The target was an RNA-binding protein from Betaproteobacteria.

Target sequence: MLNLSSDERRALRARTHSLHPVVSISHRGLCESVVKEIDASLASHGLIKIRVYHDDREVREDFLLTLCEQLDAAPVQHIGKLLVIWRPTAEKSAQAARSRPVDRRSSKRSYQSSSER

Starting binder sequence: GIRPYFKSENIAVIDIDGEEIELTKSDDDNFKGYFKNDIIEVEFLEEDGLFIMEYRDEIYTFTYERDGKKIILTQ

Here is the predicted structure of the unmutated complex.
Amino acid sequence: MLNLSSDERRALRARTHSLHPVVSISHRGLCESVVKEIDASLASHGLIKIRVYHDDREVREDFLLTLCEQLDAAPVQHIGKLLVIWRPTAEKSAQAARSRPVDRRSSKRSYQSSSER
Amino acid sequence: GIRPYFKSENIAVIDIDGEEIELTKSDDDNFKGYFKNDIIEVEFLEEDGLFIMEYRDEIYTFTYERDGKKIILTQ
């Protein structure tokens, strides 16, 4: 899980008002598909708001901490039935992927390049 | 809009479309009251010089000033 200073967390909280919930956690909890969807949302947006359909605050807090441990994210806010988490975006990774496609043209036919990718 | 203030630590007031609704603290920082036929639940947190409120999936952040026994919230 990422650690935030008090100033960093405050700055992130100031941005949460305009967010819309992008992912929901149902009464089935943190199944693999939900965790994968949240991971993808973090990669795209960085700062996300998650709706939780559980009435027990302790359960929702456990989801928050579990998600942040598993996805290497920072807990920003837990209020009502909403969780807010943050992770630096993968913009540089997306940019690198966008600039790389031509090199794959050589990999399969070449015995000088033995590794599959 | 929504214009909250605190009468005291245990009583919050929110203004929804010109109608003031009094909310009473139930547990932790959760406040409850009634608007028409609905139960209104609102959670307030005080952190780092700000009050944070959740209502209908929206998160509101306020600066605040103490005015005697009241706490006035400004968005």

All structures and changes in binding were predicted by computer, not measured.

Compared with the starting binder, the mutant Glu43Lys/Glu54Lys was predicted to bind worse. It reversed two negative charges, on binder strands 5 and 6. Neither design could be placed reliably on the target, so no contact explained the loss.

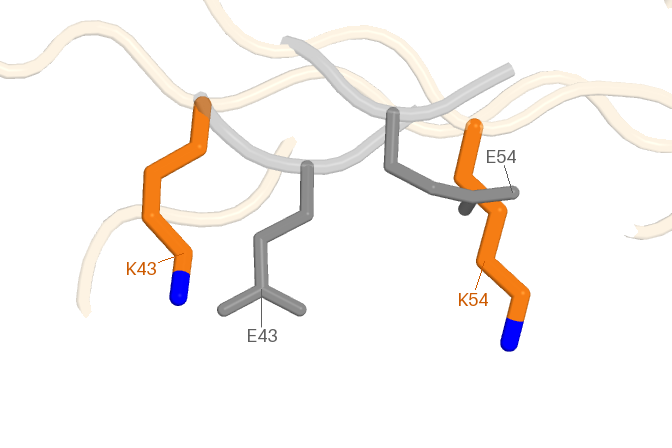
Glu43Lys/Glu54Lys, with old side chains in gray and new ones in orange; target residues, otherwise blue, are too distant to appear. In every panel, a dashed line is a polar contact in that particular model; the text counts only contacts that most of the models share.

Asp57Ala/Ile59Val was evaluated next, and its modelled binding was weaker than that of the start. It removed a carboxylate from a binder loop and shortened a hydrophobic side chain on strand 7. The binding geometry remained uncertain.

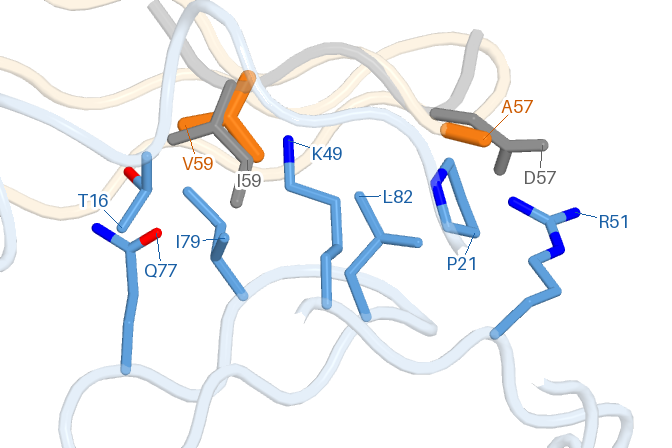
Asp57Ala/Ile59Val with target Pro21, Lys49, Arg51, Ile79 and Leu82.

With Glu43Phe/Ile59Val, the binder was expected to bind less tightly than the start. An aromatic ring replaced an acid on strand 5, but without a dependable structure its effect could not be separated from that of the valine.

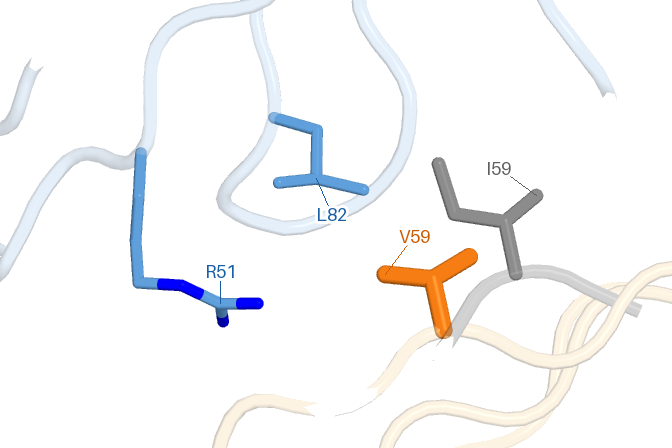
Ile59Val with target Arg51 and Leu82.

Carrying Leu45Val/Ile59His, the binder was predicted to attach less firmly than the start. One aliphatic strand residue became smaller and another more polar. Lost hydrophobic surface was a possible cause, unconfirmed by any contact.

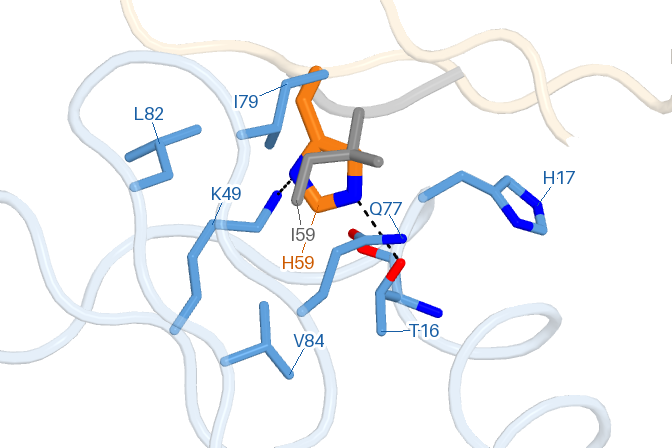
Ile59His with target His17, Lys49, Ile79 and Leu82.

Were Glu54Gly/Ile59Lys adopted, the model indicated, the target would be held more weakly than by the start. Glycine generally destabilizes strands and lysine is costly to bury, but the complex was too uncertain to implicate either.

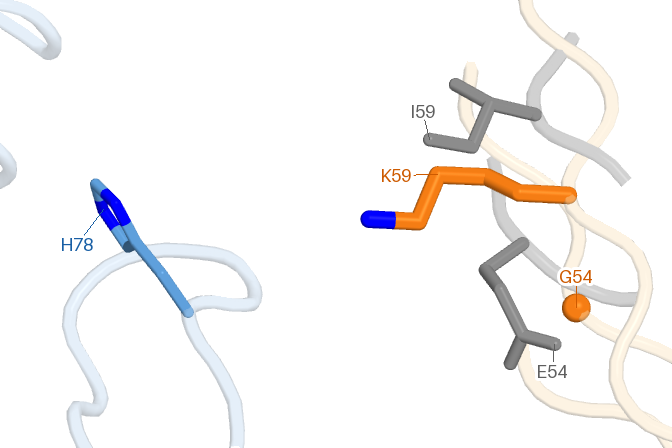
Glu54Gly/Ile59Lys with target His78.

Against the start, Glu54Lys/Asp57Leu was computed to bind worse. The binder lost two acids and gained a base, which may have been electrostatically unfavorable, although no reliable placement showed this.

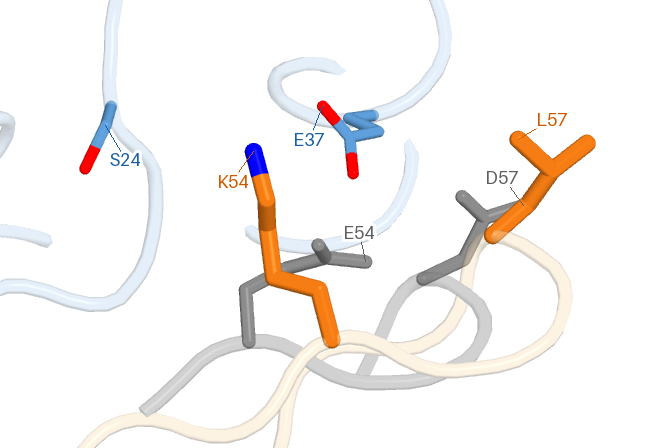
Glu54Lys/Asp57Leu with target Ser24 and Glu37.

Evaluation of Asp57Met/Ile59Thr gave weaker predicted binding than the start. The binder's loop position became hydrophobic, while its strand position kept a branched shape but gained a hydroxyl. Contacts again could not be assigned.

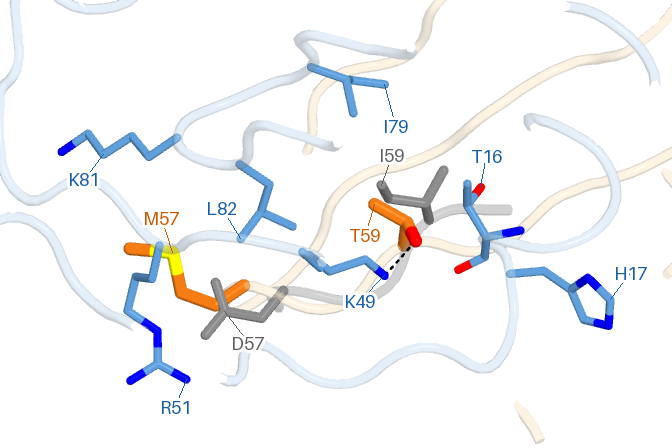
Asp57Met/Ile59Thr with target His17, Lys49, Arg51, Ile79 and Leu82.

With Glu43Leu/Leu45Met, binding was expected to be less tight than at the start. Making strand 5 more hydrophobic produced no well-defined complex, and the starting binder remained the best design so far.

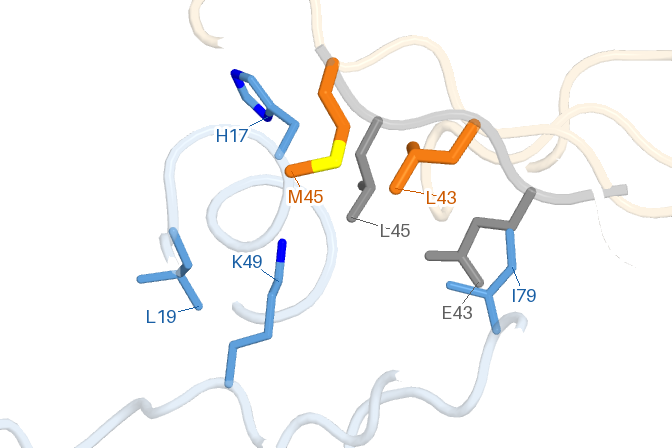
Glu43Leu/Leu45Met with target His17, Leu19, Lys49 and Ile79.

Carrying Ile52Val/Thr61Tyr, the binder was predicted to attach more firmly than the start, and it now took a definite position on the target. Binder Val52, on strand 6, rested against target Gln77 and Ile79. Binder Tyr61, on strand 7, lay against target Arg13 and Gln77 and hydrogen-bonded to the latter.

Tyrosine reaches farther than threonine and offers both a flat ring and a hydroxyl, which plausibly suited these long polar side chains. The smaller valine may have allowed a closer fit. Neither substitution was tested alone, and both were carried forward.

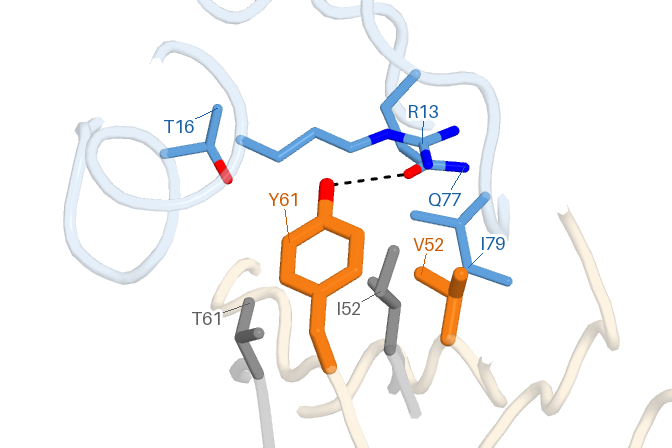
Ile52Val/Thr61Tyr with target Arg13, Thr16, Gln77 and Ile79.

Were Glu47Tyr/Asp48Tyr added to this design, the predicted hold on the target would be far weaker. Binder Glu47, on strand 5, and Asp48, in the following loop, had each formed salt bridges with target Arg9 and Arg13. The glutamate had also hydrogen-bonded to target Gln77. Neutral tyrosines cannot balance the charge of two arginines, which probably explained why the mutant lacked a settled position.

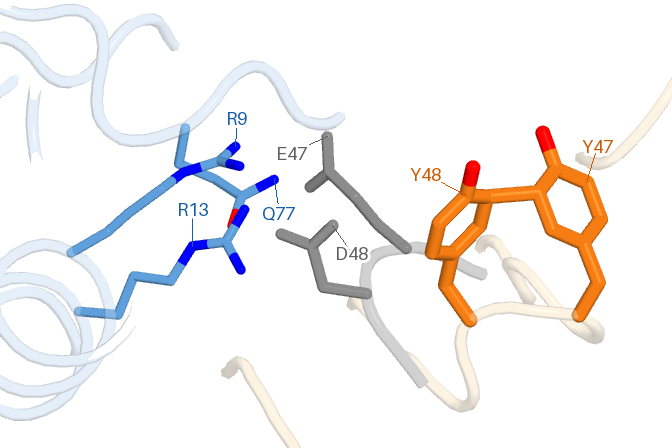
Glu47Tyr/Asp48Tyr with target Arg9, Arg13 and Gln77.

Versus the best design so far, Asp48Tyr/Asp57Ala was predicted to bind far worse. Binder Asp57 had touched target Pro21 and Leu82, formed a salt bridge with target Arg51, and hydrogen-bonded through its backbone to target Lys49. With binder Asp48 also replaced, two separate loops lost the acids that paired with arginines, a likely reason that the complex became uncertain.

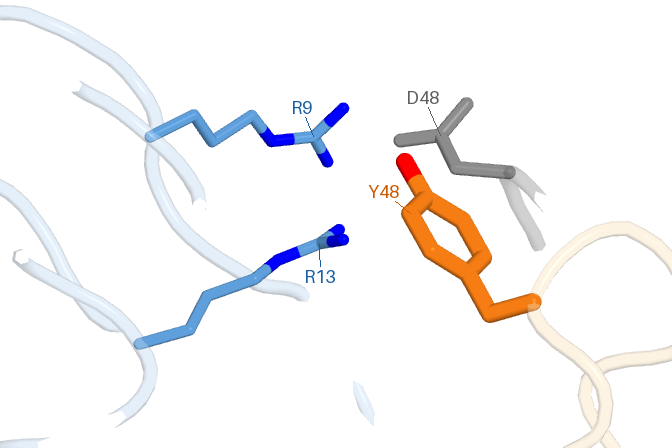
Asp48Tyr with target Arg9 and Arg13.

When Glu47Trp/Ile59Met was evaluated, its modelled binding was much weaker than that of the best design so far. Binder Ile59 had nestled against target Lys49, Ile79 and Leu82, while its backbone hydrogen-bonded to target His17, including a main-chain pairing. Flexible methionine may have supported this arrangement less well than branched, strand-favoring isoleucine. However, losing the salt bridges of binder Glu47 could also explain the result, and the mutant's own contacts were unresolved.

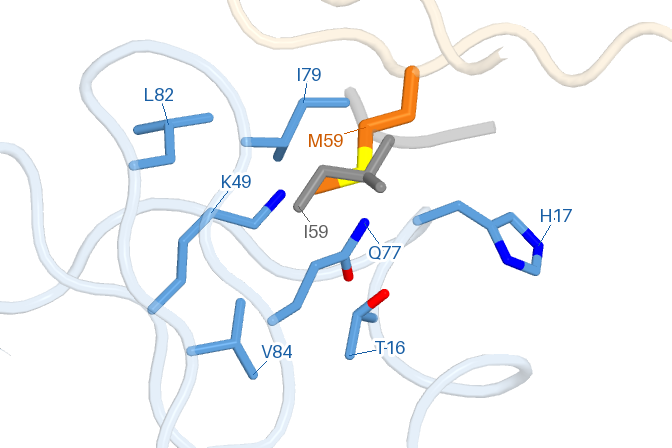
Ile59Met with target His17, Lys49, Ile79 and Leu82.

With Glu47Arg/Asp57Gly, the binder was expected to bind far less tightly than the best design so far, and its placement was unreliable. The new arginine brought a positive charge to a position that had faced target Arg9 and Arg13, presumably repelling them. Glycine removed the acidic partner of target Arg51 and may have loosened the binder's loop.

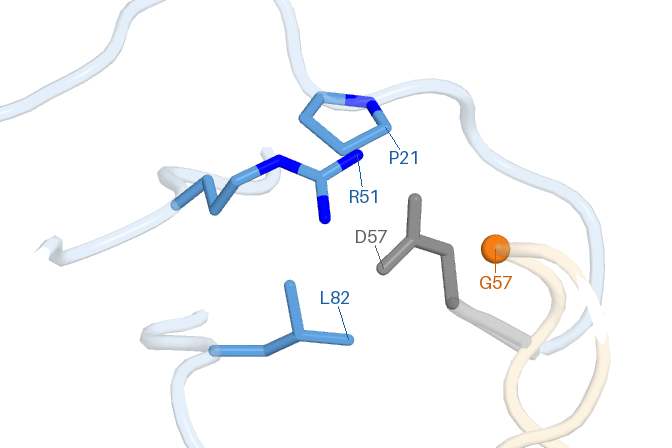
Asp57Gly with target Pro21, Arg51 and Leu82.

Carrying Glu43Ala/Glu58Phe, the binder was predicted to attach far more firmly than the best design so far. Binder Glu43 had formed a salt bridge with target Arg57, touched target Ile79 and Gly80, and hydrogen-bonded to that glycine's backbone. Alanine kept only the Ile79 contact, but a binder loop gained interactions: its Asp28 now met target Arg57, and its Asp29 hydrogen-bonded to the backbone of target Gly80. On strand 7, binder Glu58 had touched only target His17, whereas Phe58 lay against both His17 and Ser18.

The small alanine may have made room for the acidic loop, while the aromatic ring may have covered more of the target's surface. Their shares of the gain could not be separated. Both substitutions were kept in the new best design so far.

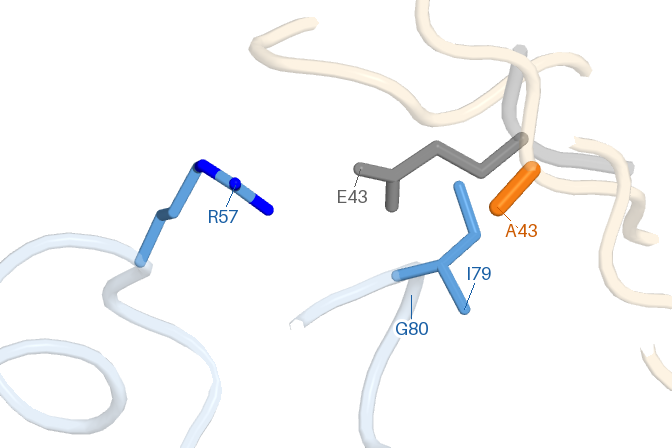
Glu43Ala with target Arg57, Ile79 and Gly80.

Were Phe58Ile/Tyr61Asn adopted, the target would be held much more weakly, according to the model. The mutant removed two rings from strand 7, one that had covered target His17 and Ser18 and one that had engaged target Arg13 and Gln77. The shorter replacements probably lacked the necessary reach and flat surface, though no trustworthy structure confirmed this.

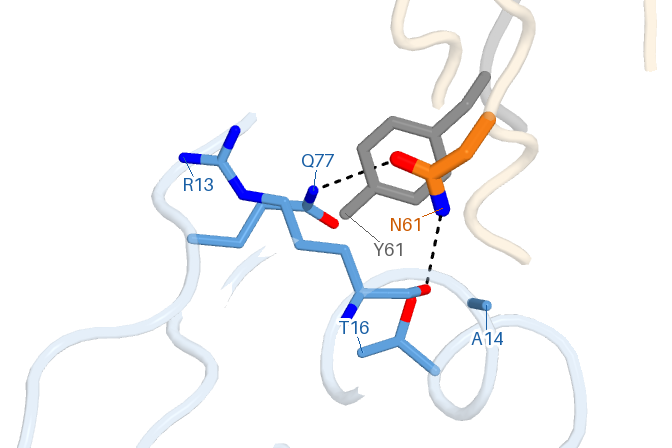
Tyr61Asn with target Arg13, Ala14, Thr16 and Gln77.

Relative to the best design so far, Glu47Leu/Ile59Gln was computed to bind far worse, with no clear binding orientation. Leucine offered no charge to target Arg9 and Arg13, and glutamine put a polar amide where isoleucine had met target Ile79 and Leu82. Either mismatch could have been responsible.

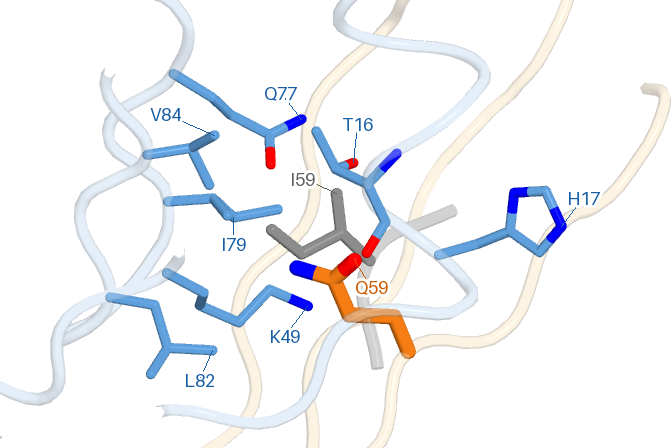
Ile59Gln with target His17, Lys49, Ile79 and Leu82.

Evaluation of Asp57Met/Tyr60Thr gave much weaker predicted binding than the best design so far and left the interface undefined. Methionine could not keep the salt bridge to target Arg51, and threonine lacked the ring of binder Tyr60, a strand 7 residue that had leaned on target His17. Both losses may have contributed.

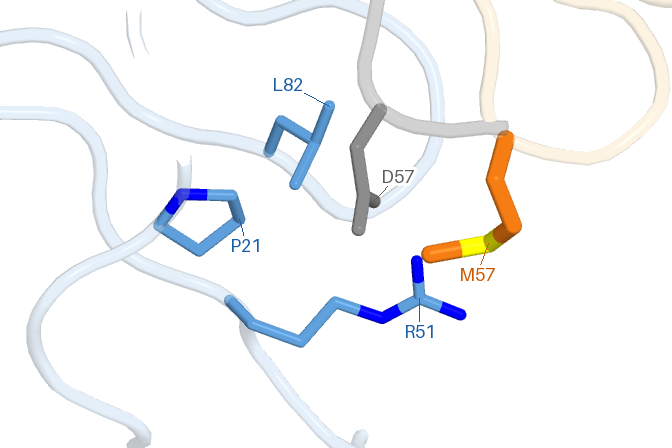
Asp57Met with target Pro21, Arg51 and Leu82.

With Asp28Leu/Asp29Lys, the binder was expected to bind far less tightly than the best design so far and could not be positioned with confidence. Binder Asp28 had touched target Arg57, while binder Asp29 had formed a salt bridge with that arginine and a hydrogen bond to the backbone of target Gly80. Replacing these acids with leucine and lysine probably turned attraction into repulsion.

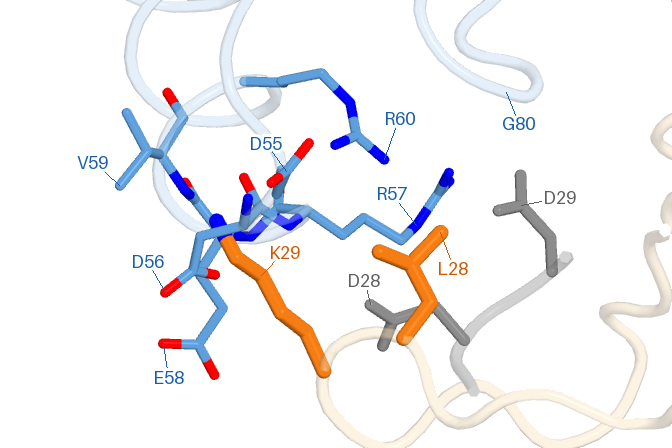
Asp28Leu/Asp29Lys with target Asp55, Arg57, Arg60 and Gly80.

The best design overall carried Glu43Ala/Ile52Val/Glu58Phe/Thr61Tyr. It had a confidently modelled interface and was predicted to bind far better than the start.

Final binder sequence: GIRPYFKSENIAVIDIDGEEIELTKSDDDNFKGYFKNDIIEVAFLEEDGLFVMEYRDFIYYFTYERDGKKIILTQ

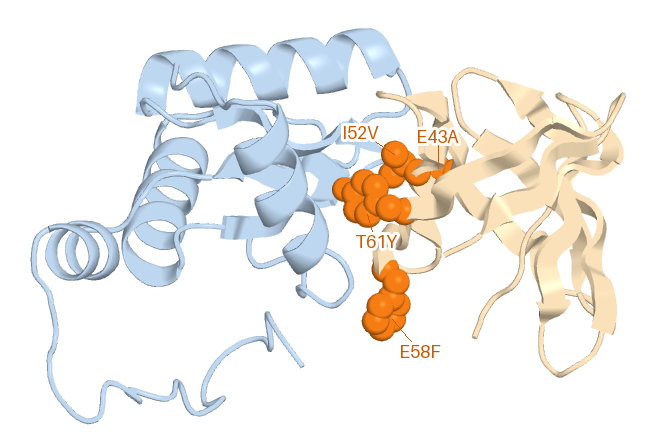
The final complex, with the target in pale blue, the binder in pale orange and side chains that differ from the start as orange spheres.

For this target, the predictions favored a binder that combined compact hydrophobic contacts with acids placed to meet arginines. Binder Ala43, Val52, Glu54 and Ile59 gathered around target Ile79, the last two also reaching target Leu82, and the backbone of binder Ile59 paired with target His17. Aromatic residues on strand 7 extended this surface, with binder Phe58 and Tyr60 against target His17, and binder Tyr61 against target Arg13 and Gln77. Acids served at three sites: binder Glu47 and Asp48 by target Arg9 and Arg13, binder Asp57 by target Arg51, and binder Asp28 and Asp29 by target Arg57.

The predictions disfavored mutants that neutralized or reversed those acids, replaced binder Glu54 or Ile59, or removed the aromatic rings. Not every salt bridge was needed, however, since the best design had alanine at binder position 43, whereas mutants with lysine, phenylalanine or leucine there fared worse than the start. Because all substitutions came in pairs, the preference at any single position remained an inference.